# A nanobody against a probable nicotinate-nucleotide adenylyltransferase

The nanobody covers a patch of helices and loops on a probable nicotinate-nucleotide adenylyltransferase from the Bacteroidota/Chlorobiota group, a surface that mixes nonpolar side chains with acidic ones. All structures and binding effects here are predictions, and none of these binders has been made or tested.

Target: MKTNIGLFGGAFDPIHLGHVAVVDSLLHHPELDEVWVVPTFHPSHRDKATIPFDDRVRLCETVFRDAPKVKVQALEKYLPPPSYTLKTLEFLQNEHPDYDFILCMGEDSARSLHQWFGYEQIIEKHRIFVAQRSESHKSDYDSDVRFHIEVIDHPMIDISSTESRERIVMHKALDEFLPEPVLTYLKEHPTLFH

Starting nanobody: QVQLVETGGGLVQPGGSLRLSCTASGFISSYSFSTWYRQAPGKQRELVAVISNSGSSTNYTDSVRGRFTISRDNTKNMVYLQMNSLKPEDTAVYYCNVWLNTSWGQGTQVTVSS

A model of the two together, with the target as the first chain:
């Protein structure tokens, strides 16, 4: 029997409670043995993350430290740039031939999945789980994407990286958007955003 | 990991009400949301309601929206689920949990039957 790993990639710039909600849903999925959180070293559409990679990794590790089935993987800094999900999957599958890697994402990522580098290779070789609310707008996905994903019912709070960064910039209340370790980090680095 | 104890279930007629209680022991992070789930016989456990640690953010699955209310009392470390206008399809074992916790309590049985 192969070990089934849910692979959840993202910039995590910073990790927010929307990301935590996705991981929680994956941890409770009967087909997944572990969830691997993979911070992106060099986001493919932009050359610069706001929070340094090592800090993004440490924040993820702190957030998930009491969840033994969650592993944070800093591997993308050791791969050639840009940080493409296909290359990460190829590396991981080569290192762990006895594992199945299931690509896991939220609604926002699923909306652009058809545009990812190596999209056709990804859907050929890997199952894809999308965490979304049951009444979600499946019609918002590319028609080919809808054929290749498996939906995980996720009636959770809708928190996005864009909204979280906007609240940081506008100095708005963050306690229902960001985990406490992230709030502490931002307090210690008040000039990081703009 | 956290231990959860659910209470308050019972047998009730359609249209009736019940209030479930959840006690958690162990460390719960200040950002961890609390959840209610339910599992009917032969079905997968499904999420019913979620509440933030402060109590200011809540959400519900569509089938219970407007009928169920999740709430909390942080001075007692308690989470509640007020269930009104109960229907036979609400019959299930109800469980509480906190985000990222994979240990489950025994649950509390809710049976809605005439």
């Amino acid at each position: 029997m192969k070990t089934n790993i849910g692979l959840f990639g993202g910039a995590f710039d910073p990790i927010h409670l929307g990301h935590v909600a996705v991981v929680d849903s994956l941890l409770h999925h009967p087909e997944l043995d572990e969830v691997w959180v993979v911070p992106t070293f060099h986001p493919s559409h932009r050359d610069k993350a706001t929070i340094p990679f090592d800090d993004r990794v440490r924040l993820c590790e702190t957030v998930f430290r009491d969840a033994p089935k969650v592993k944070v993987q800093a591997l993308e800094k050791y791969l050639p740039p840009p940080s493409y999900t296909l290359k990460t999957l190829e590396f991981l599958q080569n290192e762990h031939p006895d594992y199945d890697f299931i690509l896991c994402m939220g609604e926002d990522s699923a909306r652009s999945l058809h545009q990812w580098f190596g999209y056709e290779q990804i859907i050929e070789k890997h199952r894809i789980f999308v965490a979304q609310r049951s009444e979600s707008h499946k019609s918002d996905y590319d028609s080919d994407v809808r054929f290749h994903i498996e939906v995980i019912d996720h009636p959770m709070i809708d928190i996005s990286s864009t909204e979280s960064r906007e609240r940081i910039v506008m100095h708005k209340a963050l306690d229902e958007f960001l985990p406490e370790p992230v709030l502490t980090y931002l307090k210690e680095h008040p000039t990081l955003f703009h | 990991q956290v231990q959860l104890v659910e209470t308050g279930g019972g047998l009730v007629q359609p249209g009736g009400s019940l209030r479930l209680s959840c006690t958690a022991s162990g460390f719960i992070s200040s950002y961890s949301f609390s959840t209610w789930y339910r599992q009917a016989p032969g079905k997968q456990r499904e999420l019913v309601a979620v509440i933030s640690n402060s109590g200011s953010s809540t959400n519900y699955t569509d089938s219970v929206r407007g009928r169920f209310t999740i709430s909390r009392d942080n001075t007692k470390n308690m989470v509640y689920l007020q269930m009104n206008s109960l229907k036979p399809e609400d019959t299930a074992v109800y469980y509480c949990n906190v985000w990222l916790n994979t240990s489950w309590g025994q649950g509390t049985q809710v049976t809605v039957s005439s």

Numbering runs sequentially along each chain, without an antibody scheme. Every change is in the binder, and each variant is compared with the reference, the best design up to that point.

## The three binding loops

What does Y31W/W99F, exchanging aromatics in CDR1 and CDR3, do to the starting design?

Result: Predicted affinity increases, and this variant becomes the reference. W31 loses the tyrosine's hydrogen bond to the backbone of target V63, but keeps its contacts with L17, V63 and P179 to P181 and adds V20. F99 stays against target V20, A21 and D24, trading L17 for P155 and I157. Both rings seem to suit this largely nonpolar surface, though their contributions cannot be separated.

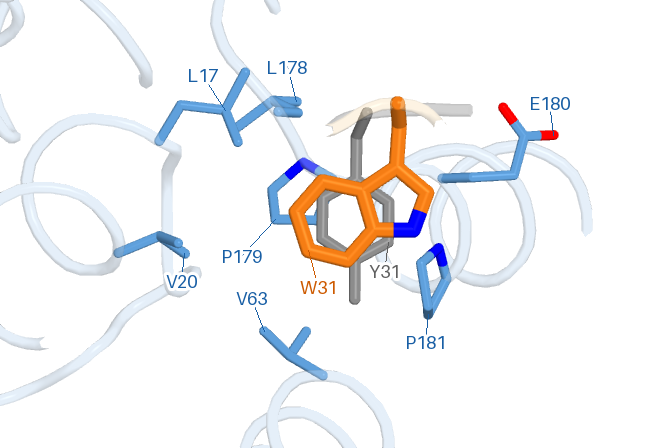
Y31W near target L17, V20, V63 and P179 to P181, with the old side chain gray, the new one orange and target residues blue. These views use one predicted model apiece and draw its polar contacts as dashes; the discussion ignores those that don't recur across predictions.

How does F33Y/L100F, enlarging one residue in CDR1 and one in CDR3, fare?

Result: Predicted affinity is lower. Y33 keeps target I157 but loses L17. F100 adds target L27 and A67 to the leucine's V20, D24 and F64, while binder T102 loses L27. Either change could be responsible.

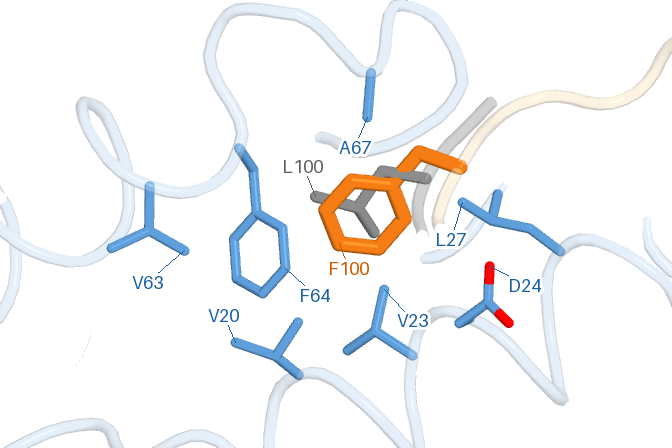
L100F among target V20, D24, L27, F64 and A67.

What if F33Y is paired with S56G in CDR2?

Result: The pair is computed to be favorable and joins the reference. Y33 holds target L17 and I157 as phenylalanine did, and its hydroxyl allows a hydrogen bond to the E176 backbone. G56 gives up the serine's bond to E176, which therefore seems dispensable.

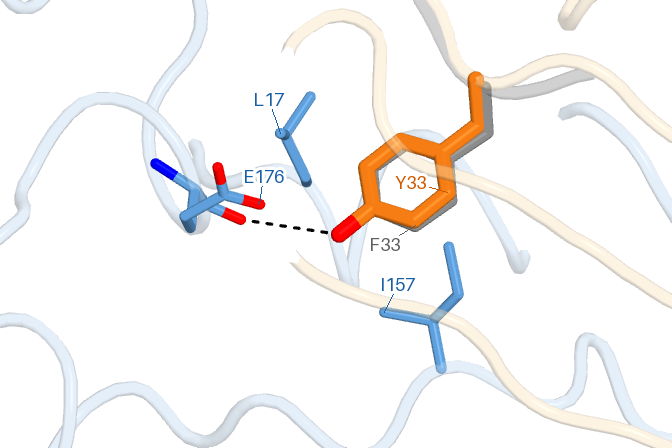
F33Y beside target L17, I157 and E176.

## CDR3 and the target helices

What follows from F99M, a flexible chain in place of a ring?

Result: The predicted effect is negative. Of target V20, A21, D24 and I157, methionine retains only V20. Binder Y33 also trades L17 and its E176 bond for a bond to D24. The ring probably both fills this space and helps position Y33.

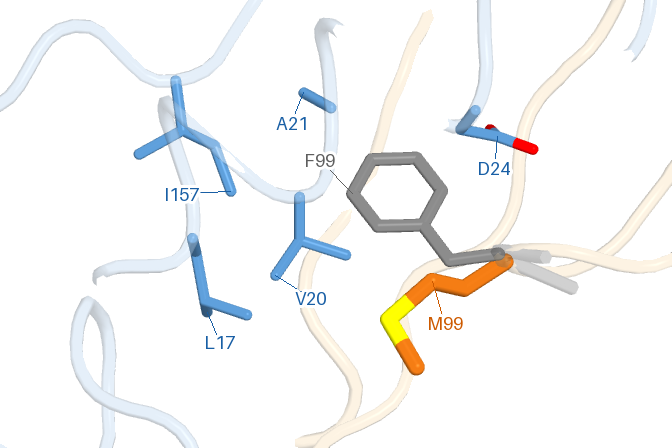
F99M near target V20, A21, D24 and I157.

What does L100F do by itself?

Result: Predicted affinity decreases sharply. The ring again adds target L27 and A67 and keeps the backbone hydrogen bond to D24, but binder W31 loses V20 and P181. The extra bulk may disturb the neighboring fit, so touching more residues need not help.

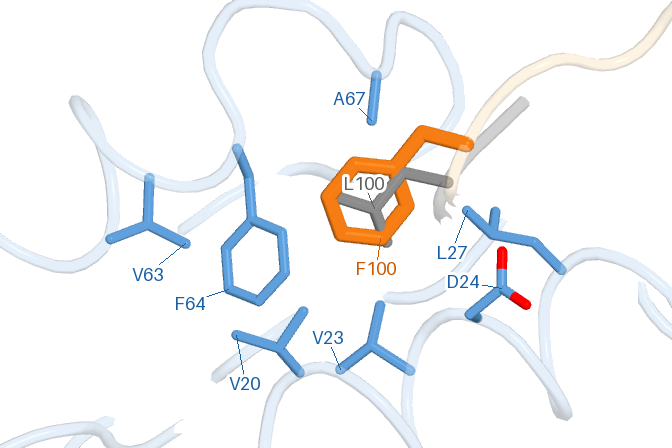
L100F with target V20, D24, L27, F64 and A67.

And S30N/L100R, with an amide in CDR1 and a positive charge in CDR3?

Result: This is predicted to be strongly deleterious. Binder S30 only grazed target E180, while L100 lay against V20, D24 and F64. The variant cannot be placed reliably, so its contacts are unknown. Arginine may suit the leucine's largely nonpolar site poorly, but S30N could also contribute.

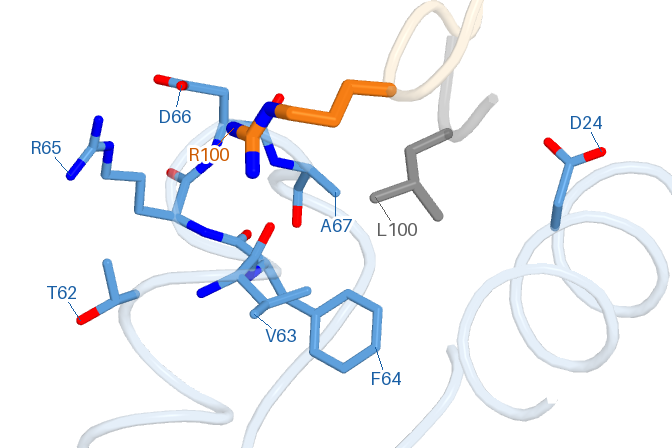
L100R, with the variant laid onto the reference pose, near target D24, V63, F64 and A67.

## Around target E176

What happens with S57Y, a small-to-large change in CDR2?

Result: Predicted affinity is higher, and Y57 is carried into the reference. The serine scarcely reached target E176. Tyrosine lies against I157, E176 and F177 and hydrogen-bonds to the M156 backbone, while binder S30 gains a bond to E180. A ring with a polar tip appears to suit this site.

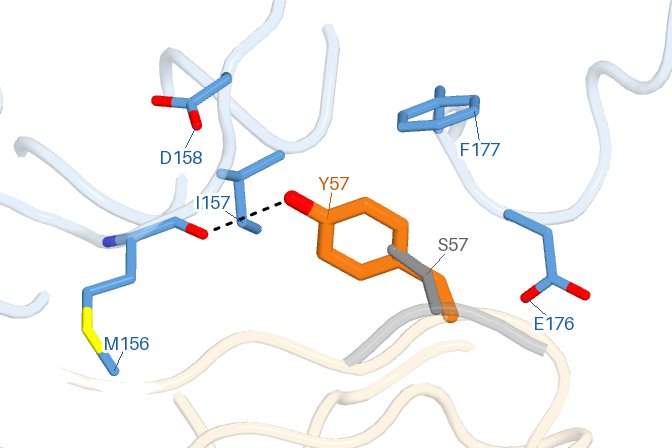
S57Y beside target M156, I157, E176 and F177.

What does Y33F, removing the CDR1 hydroxyl, do now?

Result: The change is computed to be unfavorable. F33 keeps target L17 and I157 and gains F177, but loses E176 and its backbone hydrogen bond. The bond from binder S30 to target E180 also goes. This isolated change suggests that the hydroxyl helps anchor CDR1.

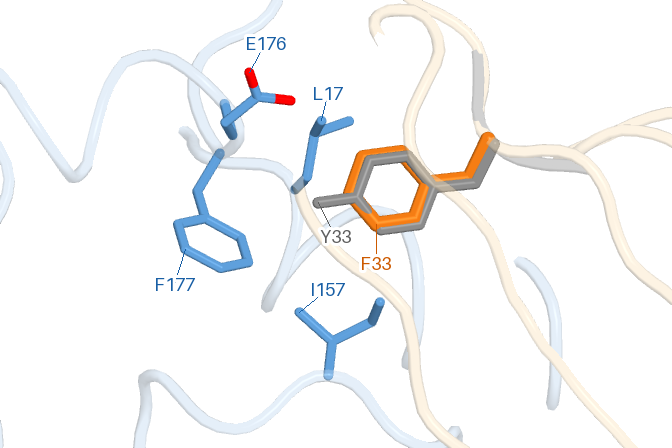
Y33F among target L17, I157, E176 and F177.

## The edge of CDR3

How do the larger, less polar side chains of N101Y/T102I fare?

Result: Predicted affinity is much lower. Like the asparagine, Y101 only brushes target H28. I102 meets target K69 where threonine met L27, and binder W31 loses P181. These modest shifts do not clearly explain so large a drop.

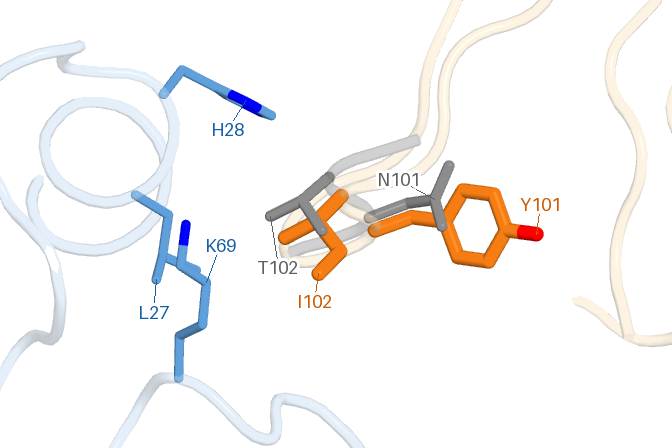
N101Y/T102I near target L27, H28 and K69.

## CDR2 and neighboring CDR1

What comes of adding bulk to CDR2 with S52T/Y57W?

Result: The predicted effect is strongly negative. T52 preserves the hydrogen bond to target E176 and lies closer against it. W57 keeps I157 and F177 but loses E176 and the M156 backbone bond. Tryptophan probably cannot stand in for the tyrosine hydroxyl, although S52T may share the blame.

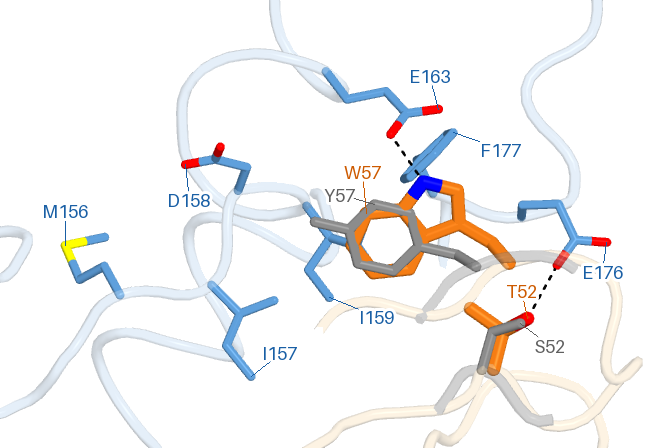
S52T/Y57W near target M156, I157, E176 and F177.

What about Y33F/G56T, which removes a hydroxyl from CDR1 and adds one to CDR2?

Result: Predicted affinity decreases. T56 bonds to target E176, which glycine hardly reached. F33 keeps the tyrosine's neighbors but lacks its E176 backbone bond. The new bond does not appear to make up for the lost one.

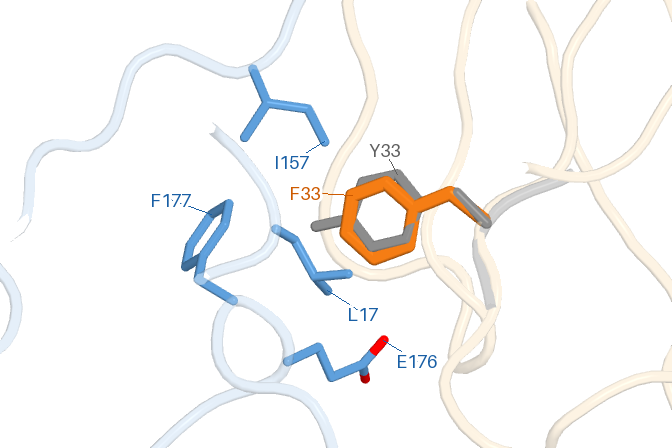
Y33F beside target L17, I157 and E176.

How does trimming CDR2 with V50S/Y57L work out?

Result: It is predicted to be deleterious. Binder V50 only skimmed target M156, and serine makes no lasting contact. L57 keeps target E176 and F177 but loses I157 and the M156 bond, and binder framework L47 loses M156 too. Together the changes seem to loosen the hold on this loop.

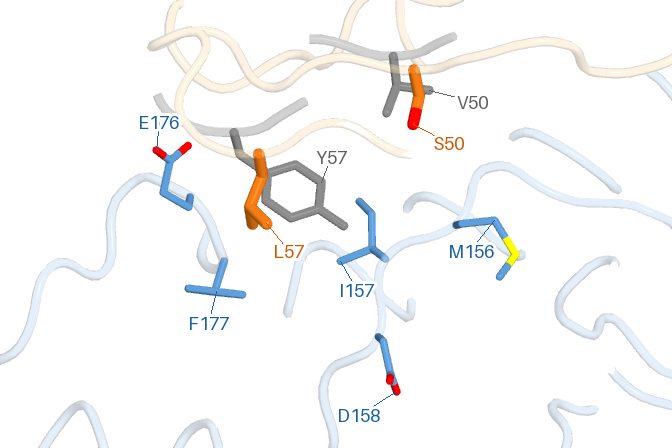
V50S/Y57L near target M156, I157, E176 and F177.

## Aromatic positions across the interface

What is the effect of W31I in CDR1 together with G56S in CDR2?

Result: Predicted affinity is lower. S56 regains its bond to target E176. I31 reaches only V20 and P179, whereas tryptophan spanned L17, V63 and P179 to P181. Isoleucine is probably too small for this patch, though it is not tested alone.

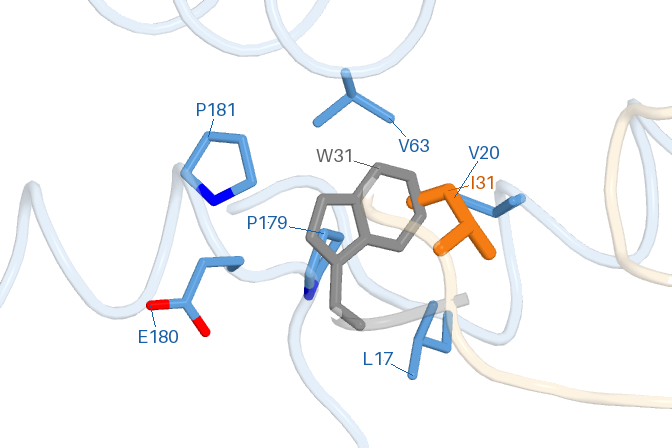
W31I among target L17, V20, V63 and P179 to P181.

And W31L, combined with N97T in CDR3?

Result: The pair is computed to be highly unfavorable. L31 retains just target P179 and E180, and T97 loses the asparagine's faint contact with H28. Reduced coverage at position 31 is again a plausible cause, but the share of N97T is unknown.

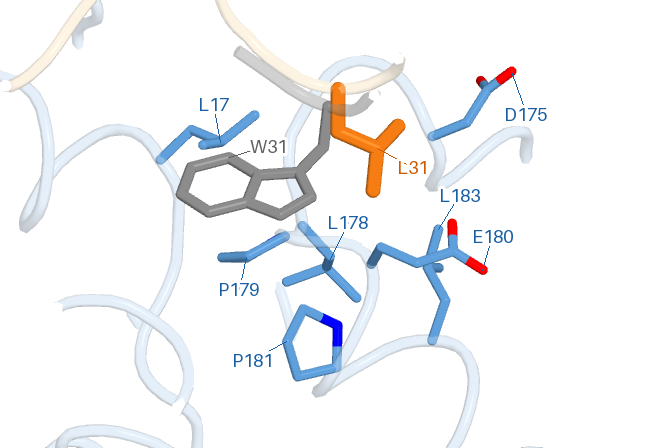
W31L near target L17 and P179 to P181.

What happens with Y57V/F99N, which replaces rings in CDR2 and CDR3?

Result: Predicted affinity decreases greatly. V57 keeps only target E176, losing I157, F177 and the M156 bond, and N99 keeps only V20. The nanobody shifts, with its Y33 meeting target A21 and D24. Both rings contacted I157, so losing them may remove a shared support.

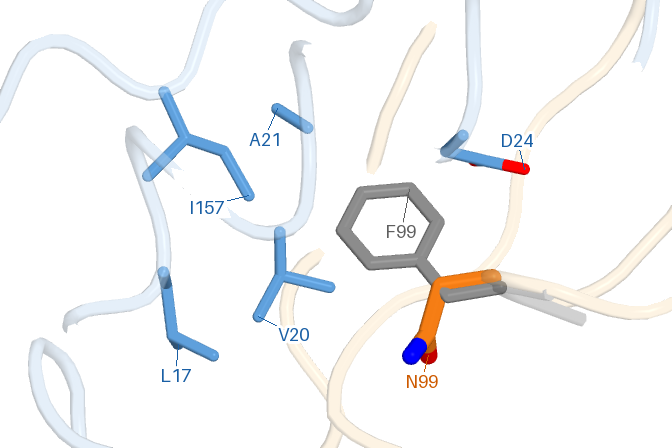
F99N near target V20, A21, D24 and I157.

## What this target wants

The best design carries Y31W/F33Y/S56G/S57Y/W99F. Its predicted affinity is much higher than that of the start, and its interface is modelled with confidence.

Final nanobody: QVQLVETGGGLVQPGGSLRLSCTASGFISSWSYSTWYRQAPGKQRELVAVISNSGGYTNYTDSVRGRFTISRDNTKNMVYLQMNSLKPEDTAVYYCNVFLNTSWGQGTQVTVSS

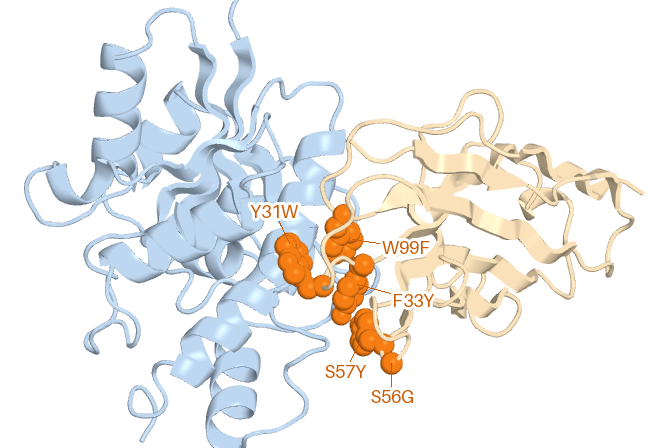
The final complex, with the target pale blue, the binder pale orange and side chains that differ from the start as orange spheres.

The predictions favor four aromatic binder positions. W31 spreads over target L17, V63 and P179 to P181, and F99 covers target V20, A21, D24 and I157. Y33 and Y57 each combine ring contact at target I157 with a hydrogen bond to the backbone, at E176 and M156 respectively. Binder L100 suits the site at target V20 and F64, and binder S52 and S54 bond to target E176, while position 56 can be glycine.

The clearest changes to avoid, each predicted to be deleterious alone, are Y33F, F99M and L100F. Paired changes also argue, less directly, against aliphatic residues at 31, tryptophan or aliphatics at 57, asparagine at 99, arginine at 100 and extra bulk at 101 and 102.